A surface that mixes opposite charges with greasy side chains poses a chemical problem: a binder must cover the nonpolar atoms while finding partners for any polar groups it takes out of water. The site on this bacterial ArsR family transcriptional regulator was such a surface, with acidic and basic residues along its strands and methionine, leucine and tyrosine nearby. All structures and binding outcomes described here were predicted by computation, and none was measured.

Target sequence: MSDPTVPDIDTLLHEPVRLRLLTFLSMLERADFMYLLRQSGVSKGNLSVQMAKLEEAGIVSVDKELVDGRPRTTYSLSAKGRKALSQYKRTMQEVLSKLPD

The binder was an antibody Fv, numbered sequentially along each chain: VH: QVQLVQSGAEVKKPGASVKVSCKASGYNFTRYSMNWVRQATGQGLEWMGWMDPKDGEPGYAQKFQGRVTMTRNTSISTAYMELSSLRSEDTAVYYCARRMELDDGGTLLVLLVWGQGTTVTVSS VL: QSVLTQPPSVSAAPGQKVTISCSGSSSLFNSLLLYWYQQLPGTAPKLLIYSGSKRLSGIPDRFSGSKSGTSATLGITGLQTGDEADYYCGTVDLDVIGSQVFGGGTKLTVL

Co-folded model of the target and the binder:
């Protein structure tokens, strides 16, 4: 049982690769897979797995469209994802404030 | 070439409504949000909201909630901003604007492409 | 909420350098996505600088931007009479989906 004065951390967001990806997405309207691959520096397989986890949890929205007749998959933070990331930041600020100097 | 062309100047009386159009060309209209920004004479830029042309979902600035409606007609790649219950303080140039796309597949939040502006004058 | 403060006016002679400051509060992610626009009289704003310091393609290198914490500076060297315009910094409030926040603008007079 956690101490009620130290809040629980969201373990979906509290993962280095997922947090980096979410931080990039928070600063964009949208991004395709190749953009995220180049910016994140993770392997193609790892990126694919992480985006699938975030989509399944409803944190990331996936939009499939045709651009000049070619399929294109783009990602954006969902409304749920933006709320979750904001809450994560507040929780981390509180946790850090309780660490001794 | 990405271009936004707006409808012509309007003169309105207080209490009326105005609807400004913004015709997009040179890009996939439904892929990018359309933003609206206004500027009263000698004043700064004021963001009014955005609208997603794919489904028509808008996000309005709090100041304009209840008076503004942002819509589109995707078959002619045209966005619309309608402002109701006009007052003299609504006298301004109204711009539509689109976000910047990078060559490598990211869309930044900054507004890059602007329409030429539509002057709306509200006078008795 | 981000509030962007700019001086209302600056002036300098042709050929000289001027700087325009922009300051504001911290963002949610301790990052300020800062942009600079030039607005010539009677025209729409024109993007000069994005991400604090990156020049848009086609903008002369005499325009420069820097960013430190919650403060940024637009520098213009080799001033020309055609640079006489209003200059706005702008950013996005990451707590408000899709929002745009603009500074009050700075009128540059080239004397």
């Amino acid at each position: 049982m956690s101490d009620p004065t130290v809040p629980d951390i969201d373990t979906l967001l509290h993962e280095p690769v997922r947090l980096r990806l979410l931080t990039f997405l928070s600063m964009l309207e949208r991004a395709d897979f190749m953009y995220l691959l180049r910016q994140s520096g993770v392997s193609k397989g790892n990126l694919s797995v992480q985006m699938a986890k975030l989509e399944e949890a409803g944190i990331v929205s996936v939009d499939k469209e045709l651009v000049d007749g070619r399929p294109r998959t783009t990602y954006s933070l969902s409304a749920k994802g933006r709320k979750a990331l904001s809450q994560y930041k507040r929780t981390m600020q509180e946790v850090l404030s309780k660490l001794p100097d | 070439q990405v271009q936004l062309v707006q409808s012509g100047a309007e003169v309105k009386k207080p209490g009326a409504s105005v609807k400004v159009s913004c015709k997009a060309s040179g890009y996939n209209f439904t892929r990018y949000s359309m933003n609206w920004v206004r500027q009263a004479t000698g004043q700064g830029l004021e963001w009014m909201g955005w609208m997603d042309p794919k489904d028509g979902e808008p996000g309005y600035a709090q100041k304009f909630q209840g008076r503004v409606t942002m819509t589109r007609n995707t078959s002619i790649s045209t966005a619309y901003m309608e402002l109701s219950s006009l007052r003299s303080e609504d006298t301004a140039v109204y711009y539509c604007a689109r976000r910047m796309e990078l060559d490598d597949g990211g869309t930044l939040l900054v507004l890059l492409v602007w329409g030429q502006g539509t002057t709306v004058t509200v006078s008795s | 909420q981000s509030v962007l403060t700019q001086p209302p006016s600056v002036s300098a002679a042709p050929g000289q350098k001027v700087t325009i400051s922009c300051s504001g509060s911290s963002s949610l992610f301790n990052s300020l996505l800062l942009y600079w626009y030039q607005q010539l009289p009677g025209t729409a704003p024109k993007l000069l600088i994005y991400s604090g310091s990156k020049r848009l393609s086609g903008i002369p290198d005499r325009f420069s931007g820097s960013k430190s914490g919650t403060s940024a500076t637009l520098g213009i060297t080799g001033l020309q009479t055609g640079d006489e315009a209003d200059y706005y910094c702008g950013t996005v409030d990451l707590d408000v989906i899709g929002s745009q926040v603009f500074g009050g603008g700075t009128k540059l007079t080239v004397l």

Each variant was made from the template, meaning the best design up to that point, and compared with it.

The first variant carried heavy-chain L102W, at a CDR-H3 leucine that only grazed target Tyr35. Computed binding went down sharply. No reliable pose emerged, so crowding by the bulky indole remained only a guess.

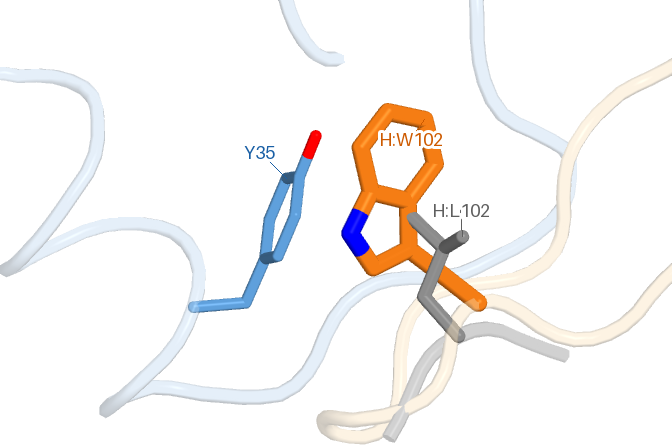
Heavy-chain L102W beside target Tyr35, with the old side chain gray, the new one orange and the target blue. Here and below, any dashes link polar atoms that lie close in one sampled model; the text follows the consensus of the predictions, so the two can differ.

Heavy-chain T107S altered a threonine that lay against target Glu29 and Arg30 and hydrogen-bonded with both, backbone to backbone. The variant was far inferior by the score, and could not be placed with confidence. Serine kept the hydroxyl but lacked the methyl, suggesting that threonine's branch supplied packing or favored an extended backbone.

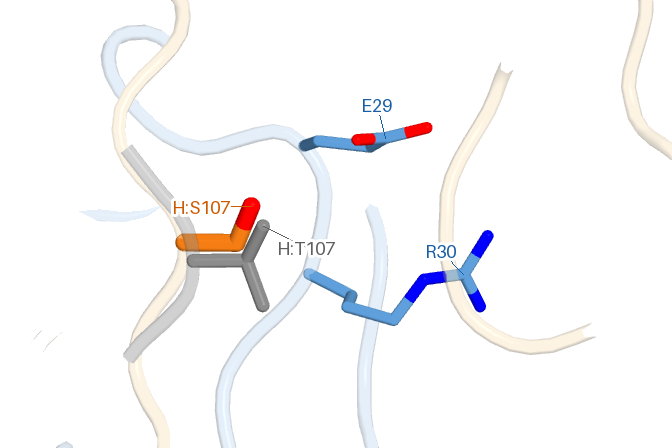
Heavy-chain T107S with target Glu29 and Arg30.

Heavy-chain G106A added a methyl where glycine had brushed target Arg30, Ala31 and Tyr35. Computed binding went up, and this variant became the template. The alanine nestled against target Leu28, Ala31 and Tyr35, probably filling a small nonpolar hollow while limiting the loop's flexibility.

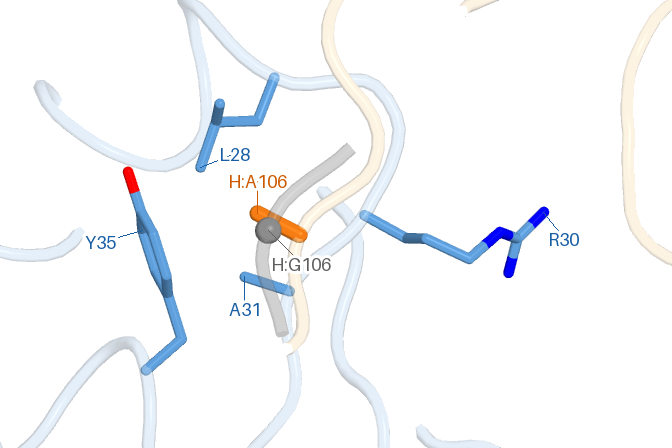
Heavy-chain G106A among target Leu28, Arg30, Ala31 and Tyr35.

Heavy-chain G105K and L108D came together. The glycine had shared a backbone hydrogen bond with target Asp32, and the leucine had skimmed target Leu28 and Glu29. Computed binding fell steeply. Lysine kept the bond but pressed against both Asp32 and the like-charged Arg72 of the target, while aspartate made only faint contact. Heavy-chain Asp104 lost its hydrogen bond to target Arg38, though light-chain Asp95 gained a salt bridge with target Arg90. Repulsion was plausible for either edit, since the new aspartate sat near target Glu29.

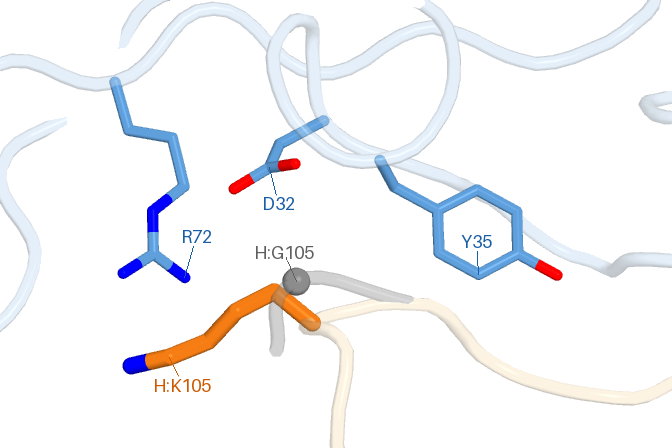
Heavy-chain G105K with target Asp32, Tyr35 and Arg72.

Heavy-chain G105A and A106V enlarged both the glycine bonded to target Asp32 and the alanine resting on target Leu28, Ala31 and Tyr35. The pair proved inferior by the score. Those contacts survived, but heavy-chain Asp104 left target Tyr35 and traded its backbone hydrogen bond with target Arg38 for one with Arg72. Added bulk at either position may have shifted the loop.

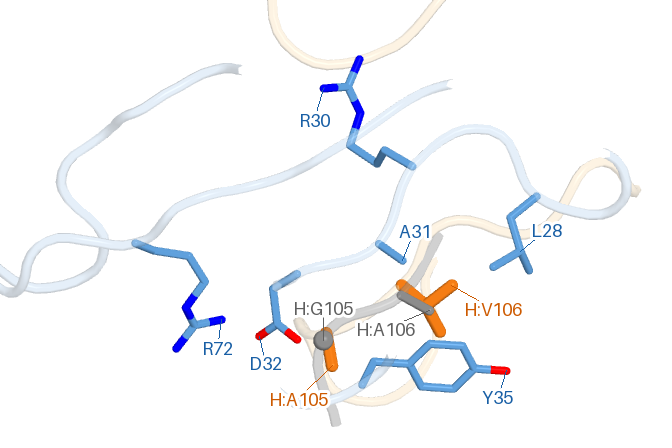
Heavy-chain G105A and A106V near target Leu28, Ala31, Asp32 and Tyr35.

In CDR-H1, heavy-chain R31Y replaced an arginine that formed a salt bridge with target Glu65 and a backbone hydrogen bond to target Arg30, while lying near the positive charges of target Arg30 and Arg72. Computed binding went down. Tyrosine retained the hydrogen bond and leaned on Arg30, but the salt bridge was gone. That pairing apparently outweighed the nearby repulsion.

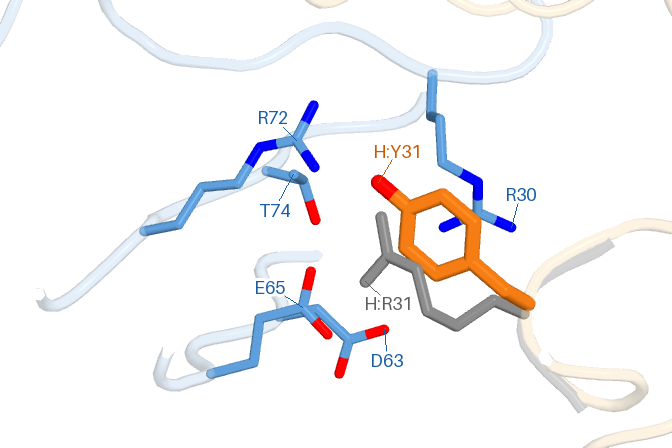
Heavy-chain R31Y with target Arg30, Glu65 and Arg72.

Heavy-chain R99N shortened and neutralized a residue that lay against target Glu29 and formed a salt bridge with it. By the score, the result was far inferior. Asparagine still reached Glu29 but could not balance its charge, the likeliest cause. Elsewhere, heavy-chain Ala106 parted from target Ala31 and light-chain Ile97 from target Arg82, while light-chain Val96 met target Lys83.

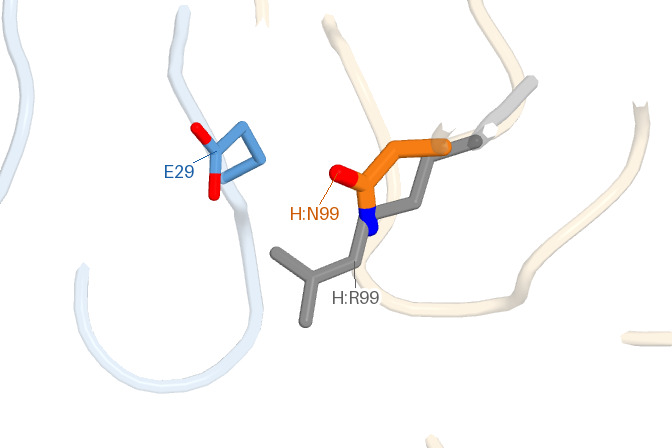
Heavy-chain R99N beside target Glu29.

Heavy-chain T107E put an acid in place of the threonine paired with the backbone of target Glu29 and Arg30. A large drop in computed binding followed, with no dependable pose. Repulsion from Glu29 may have contributed, but neutral serine had also fared badly, pointing to the lost branch as a shared cause.

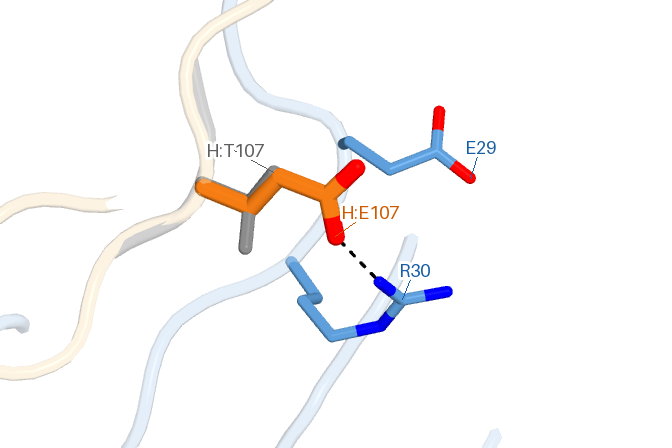
Heavy-chain T107E with target Glu29 and Arg30.

Heavy-chain G105R and T107P changed two residues bonded to the target backbone, the glycine at Asp32 and the threonine at Glu29 and Arg30. The variant was far inferior by the score, and its pose was uncertain. Proline, lacking an amide hydrogen, could have broken the pairing, and arginine could have repelled target Arg72, but their effects were not separable.

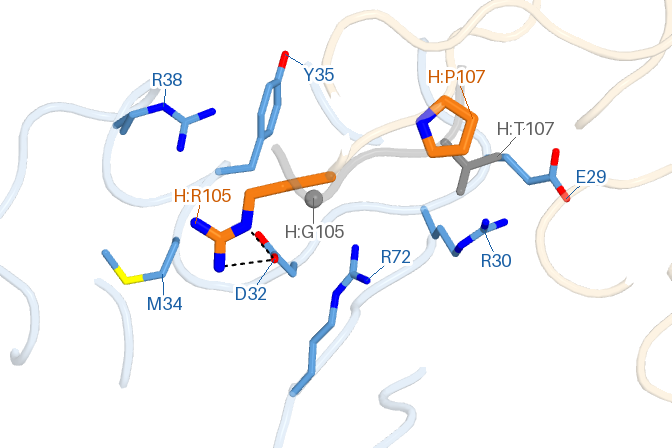
Heavy-chain G105R and T107P near target Glu29, Arg30, Asp32 and Arg72.

Heavy-chain Y32H was combined with light-chain D95G. The tyrosine had lightly touched target Glu29 and Arg30, and the aspartate had just reached target Lys89. Computed binding rose, and both edits entered the template. Histidine made the same faint contacts, glycine grazed target Arg82, and heavy-chain Ala106 lost its packing with target Ala31. These contacts did not explain the gain, and neither edit could be credited alone.

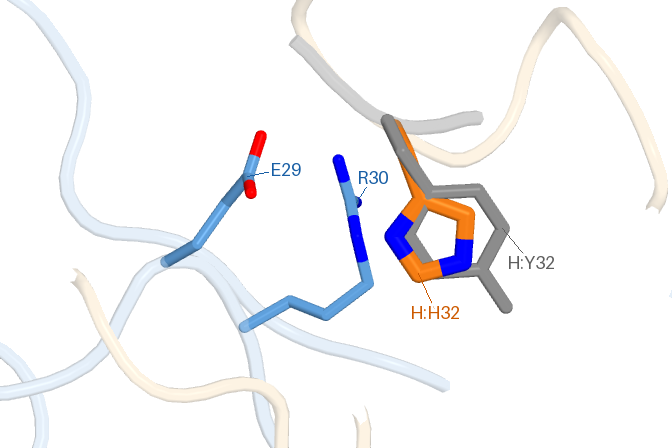
Heavy-chain Y32H with target Glu29 and Arg30.

Heavy-chain P58T changed a CDR-H2 proline that had no lasting contact with the target. Computed binding went down. Threonine made no such contact either, and heavy-chain Ala106 even regained target Ala31. The contacts left the loss unexplained, although proline may have helped shape its loop.

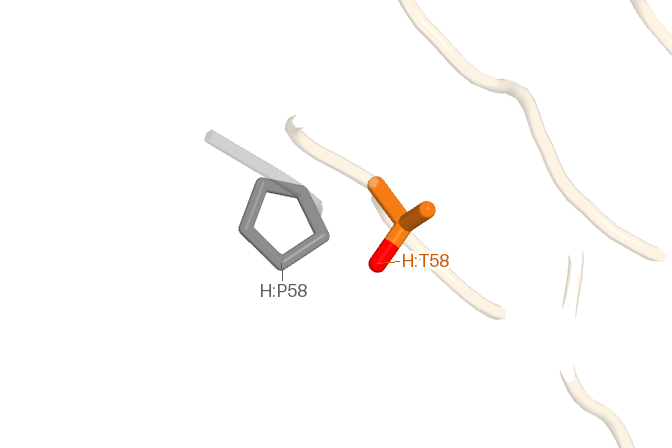
Heavy-chain P58T, with no target residue near enough to draw.

Heavy-chain D104G and A106G removed two side chains. The aspartate had rested on target Tyr35 and made a backbone hydrogen bond to target Arg38, and the alanine had covered target Leu28 and Tyr35. This variant scored as far inferior. The Arg38 bond persisted, but neither glycine packed firmly, so the loop probably buried less surface and moved more freely.

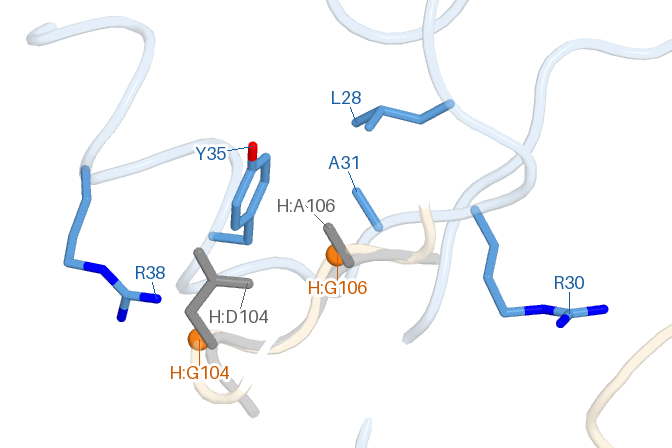
Heavy-chain D104G and A106G near target Leu28, Tyr35 and Arg38.

Heavy-chain A106G alone took away the methyl touching target Leu28 and Tyr35. Computed binding again went down sharply. Glycine merely brushed target Arg30, Ala31 and Tyr35, and heavy-chain Lys54 lost its salt bridge with target Asp63. This isolated reversal supported the inference that one methyl helped seat the loop.

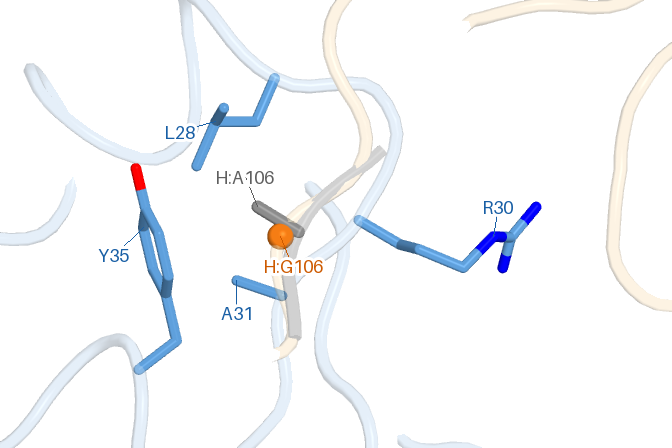
Heavy-chain A106G among target Leu28, Arg30, Ala31 and Tyr35.

In CDR-L3, light-chain G98P replaced a glycine with no persistent target contact. The variant was superior by the score and became the template. Proline settled against target Arg82, and light-chain Val96 gained contact with target Lys83. The ring probably stiffened the loop and offered nonpolar surface, which suits the long carbon stems of basic side chains.

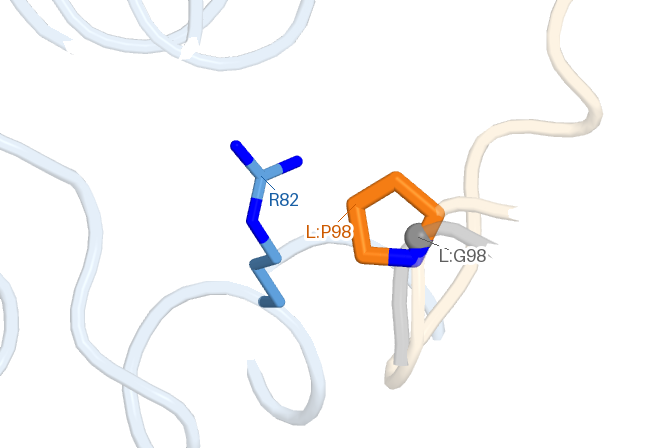
Light-chain G98P beside target Arg82.

Heavy-chain S33T and R99Q altered two partners of target Glu29. Serine had hydrogen-bonded to it through backbone and side chain, and arginine had supplied packing and a salt bridge. Computed binding declined. Threonine kept only the backbone bond, and glutamine scarcely reached Glu29. Loss of the charge pair fitted the R99N result, although threonine's share was unknown.

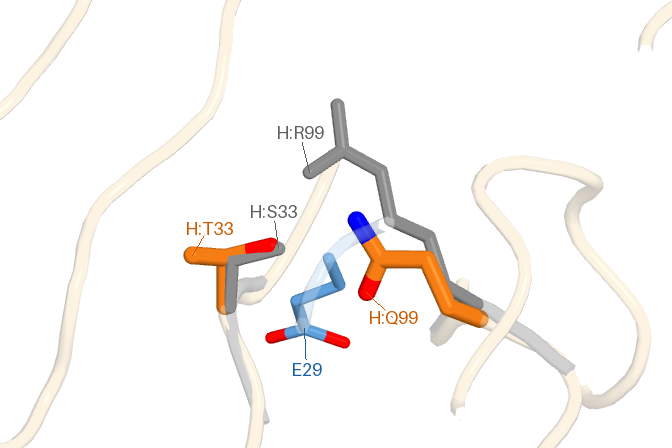
Heavy-chain S33T and R99Q around target Glu29.

Heavy-chain M34I exchanged a methionine that made no regular contact with the target. Computed binding was essentially unchanged, and the template was kept. Isoleucine also stayed out of the interface, where one nonpolar residue apparently served as well as the other.

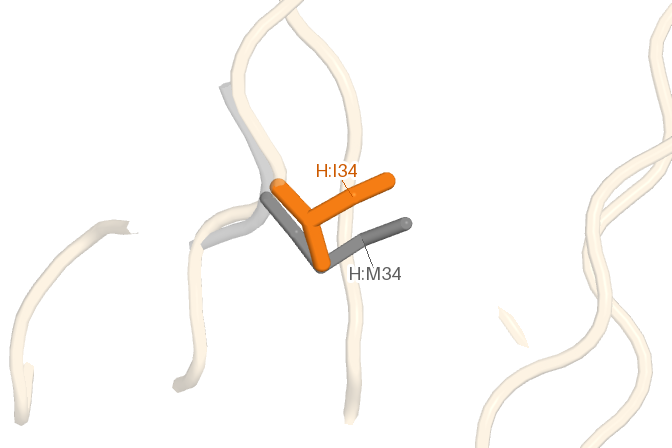
Heavy-chain M34I, with no target residue within drawing range.

Heavy-chain A106V and L109I changed the alanine on target Leu28 and Tyr35 and a leucine spanning target Met27, Leu28 and Glu29. By the score, the combination was inferior. Valine held the alanine's contacts, but isoleucine lost Glu29. Heavy-chain Asp104 released target Tyr35 and Arg38, and light-chain Leu94 left target Ser26. Both variants containing Val106 had disturbed Asp104, hinting that valine was too large, though it was never tested alone.

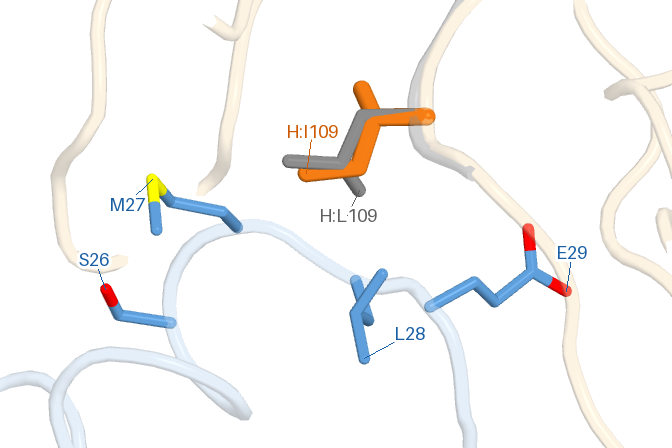
Heavy-chain L109I with target Ser26, Met27, Leu28 and Glu29.

Heavy-chain S33A removed the hydroxyl from the serine that held target Glu29 by both side chain and backbone. The variant was about level by the score, and the template stood. Alanine preserved the backbone bond, suggesting that the hydroxyl added little, perhaps because heavy-chain Arg99 already partnered the carboxylate.

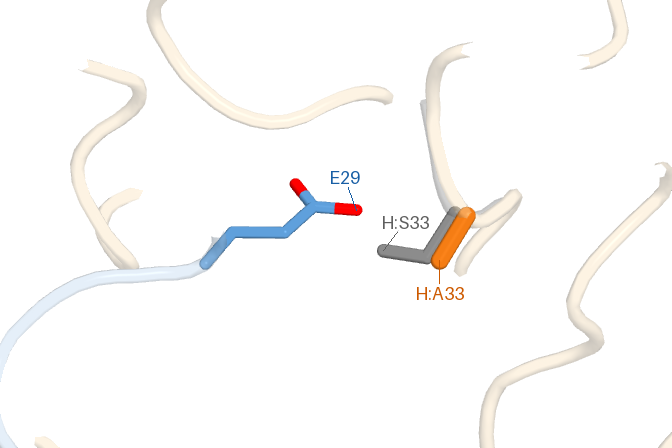
Heavy-chain S33A beside target Glu29.

The best design overall carried heavy-chain Y32H and G106A with light-chain D95G and G98P. It was far superior to the start by the score, and its interface was predicted with confidence.

Final sequence: VH: QVQLVQSGAEVKKPGASVKVSCKASGYNFTRHSMNWVRQATGQGLEWMGWMDPKDGEPGYAQKFQGRVTMTRNTSISTAYMELSSLRSEDTAVYYCARRMELDDGATLLVLLVWGQGTTVTVSS VL: QSVLTQPPSVSAAPGQKVTISCSGSSSLFNSLLLYWYQQLPGTAPKLLIYSGSKRLSGIPDRFSGSKSGTSATLGITGLQTGDEADYYCGTVDLGVIPSQVFGGGTKLTVL

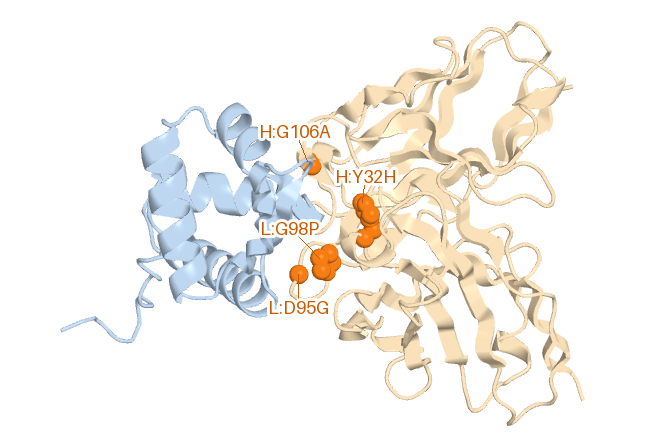
The final complex, with the target pale blue, the binder pale orange and side chains differing from the start as orange spheres.

For this target, the predictions favored a heavy-chain CDR-H3 that paired with the target backbone, through Gly105 at Asp32 and Thr107 at Glu29 and Arg30. Threonine outdid both single replacements at 107, and a small nonpolar alanine at 106 suited target Leu28 and Tyr35. On either side, heavy-chain Asp104 met target Tyr35 and Arg38, and heavy-chain Leu109 covered target Met27 through Glu29.

They also favored positive partners for the target's acids: heavy-chain Arg99 for Glu29 and heavy-chain Arg31 for Glu65, alongside the unedited heavy-chain Lys54 at Asp63. The light chain contributed nonpolar contacts, with Pro98 on target Arg82, Val96 on target Lys83 and leucines on target Ser26 and Met27. The predictions weighed against neutralizing either arginine and, in the heavy chain, against glycine at 106, tryptophan at 102 and threonine at 58. Larger residues at heavy-chain 105 and 106 also looked unfavorable, although that evidence came only from paired edits.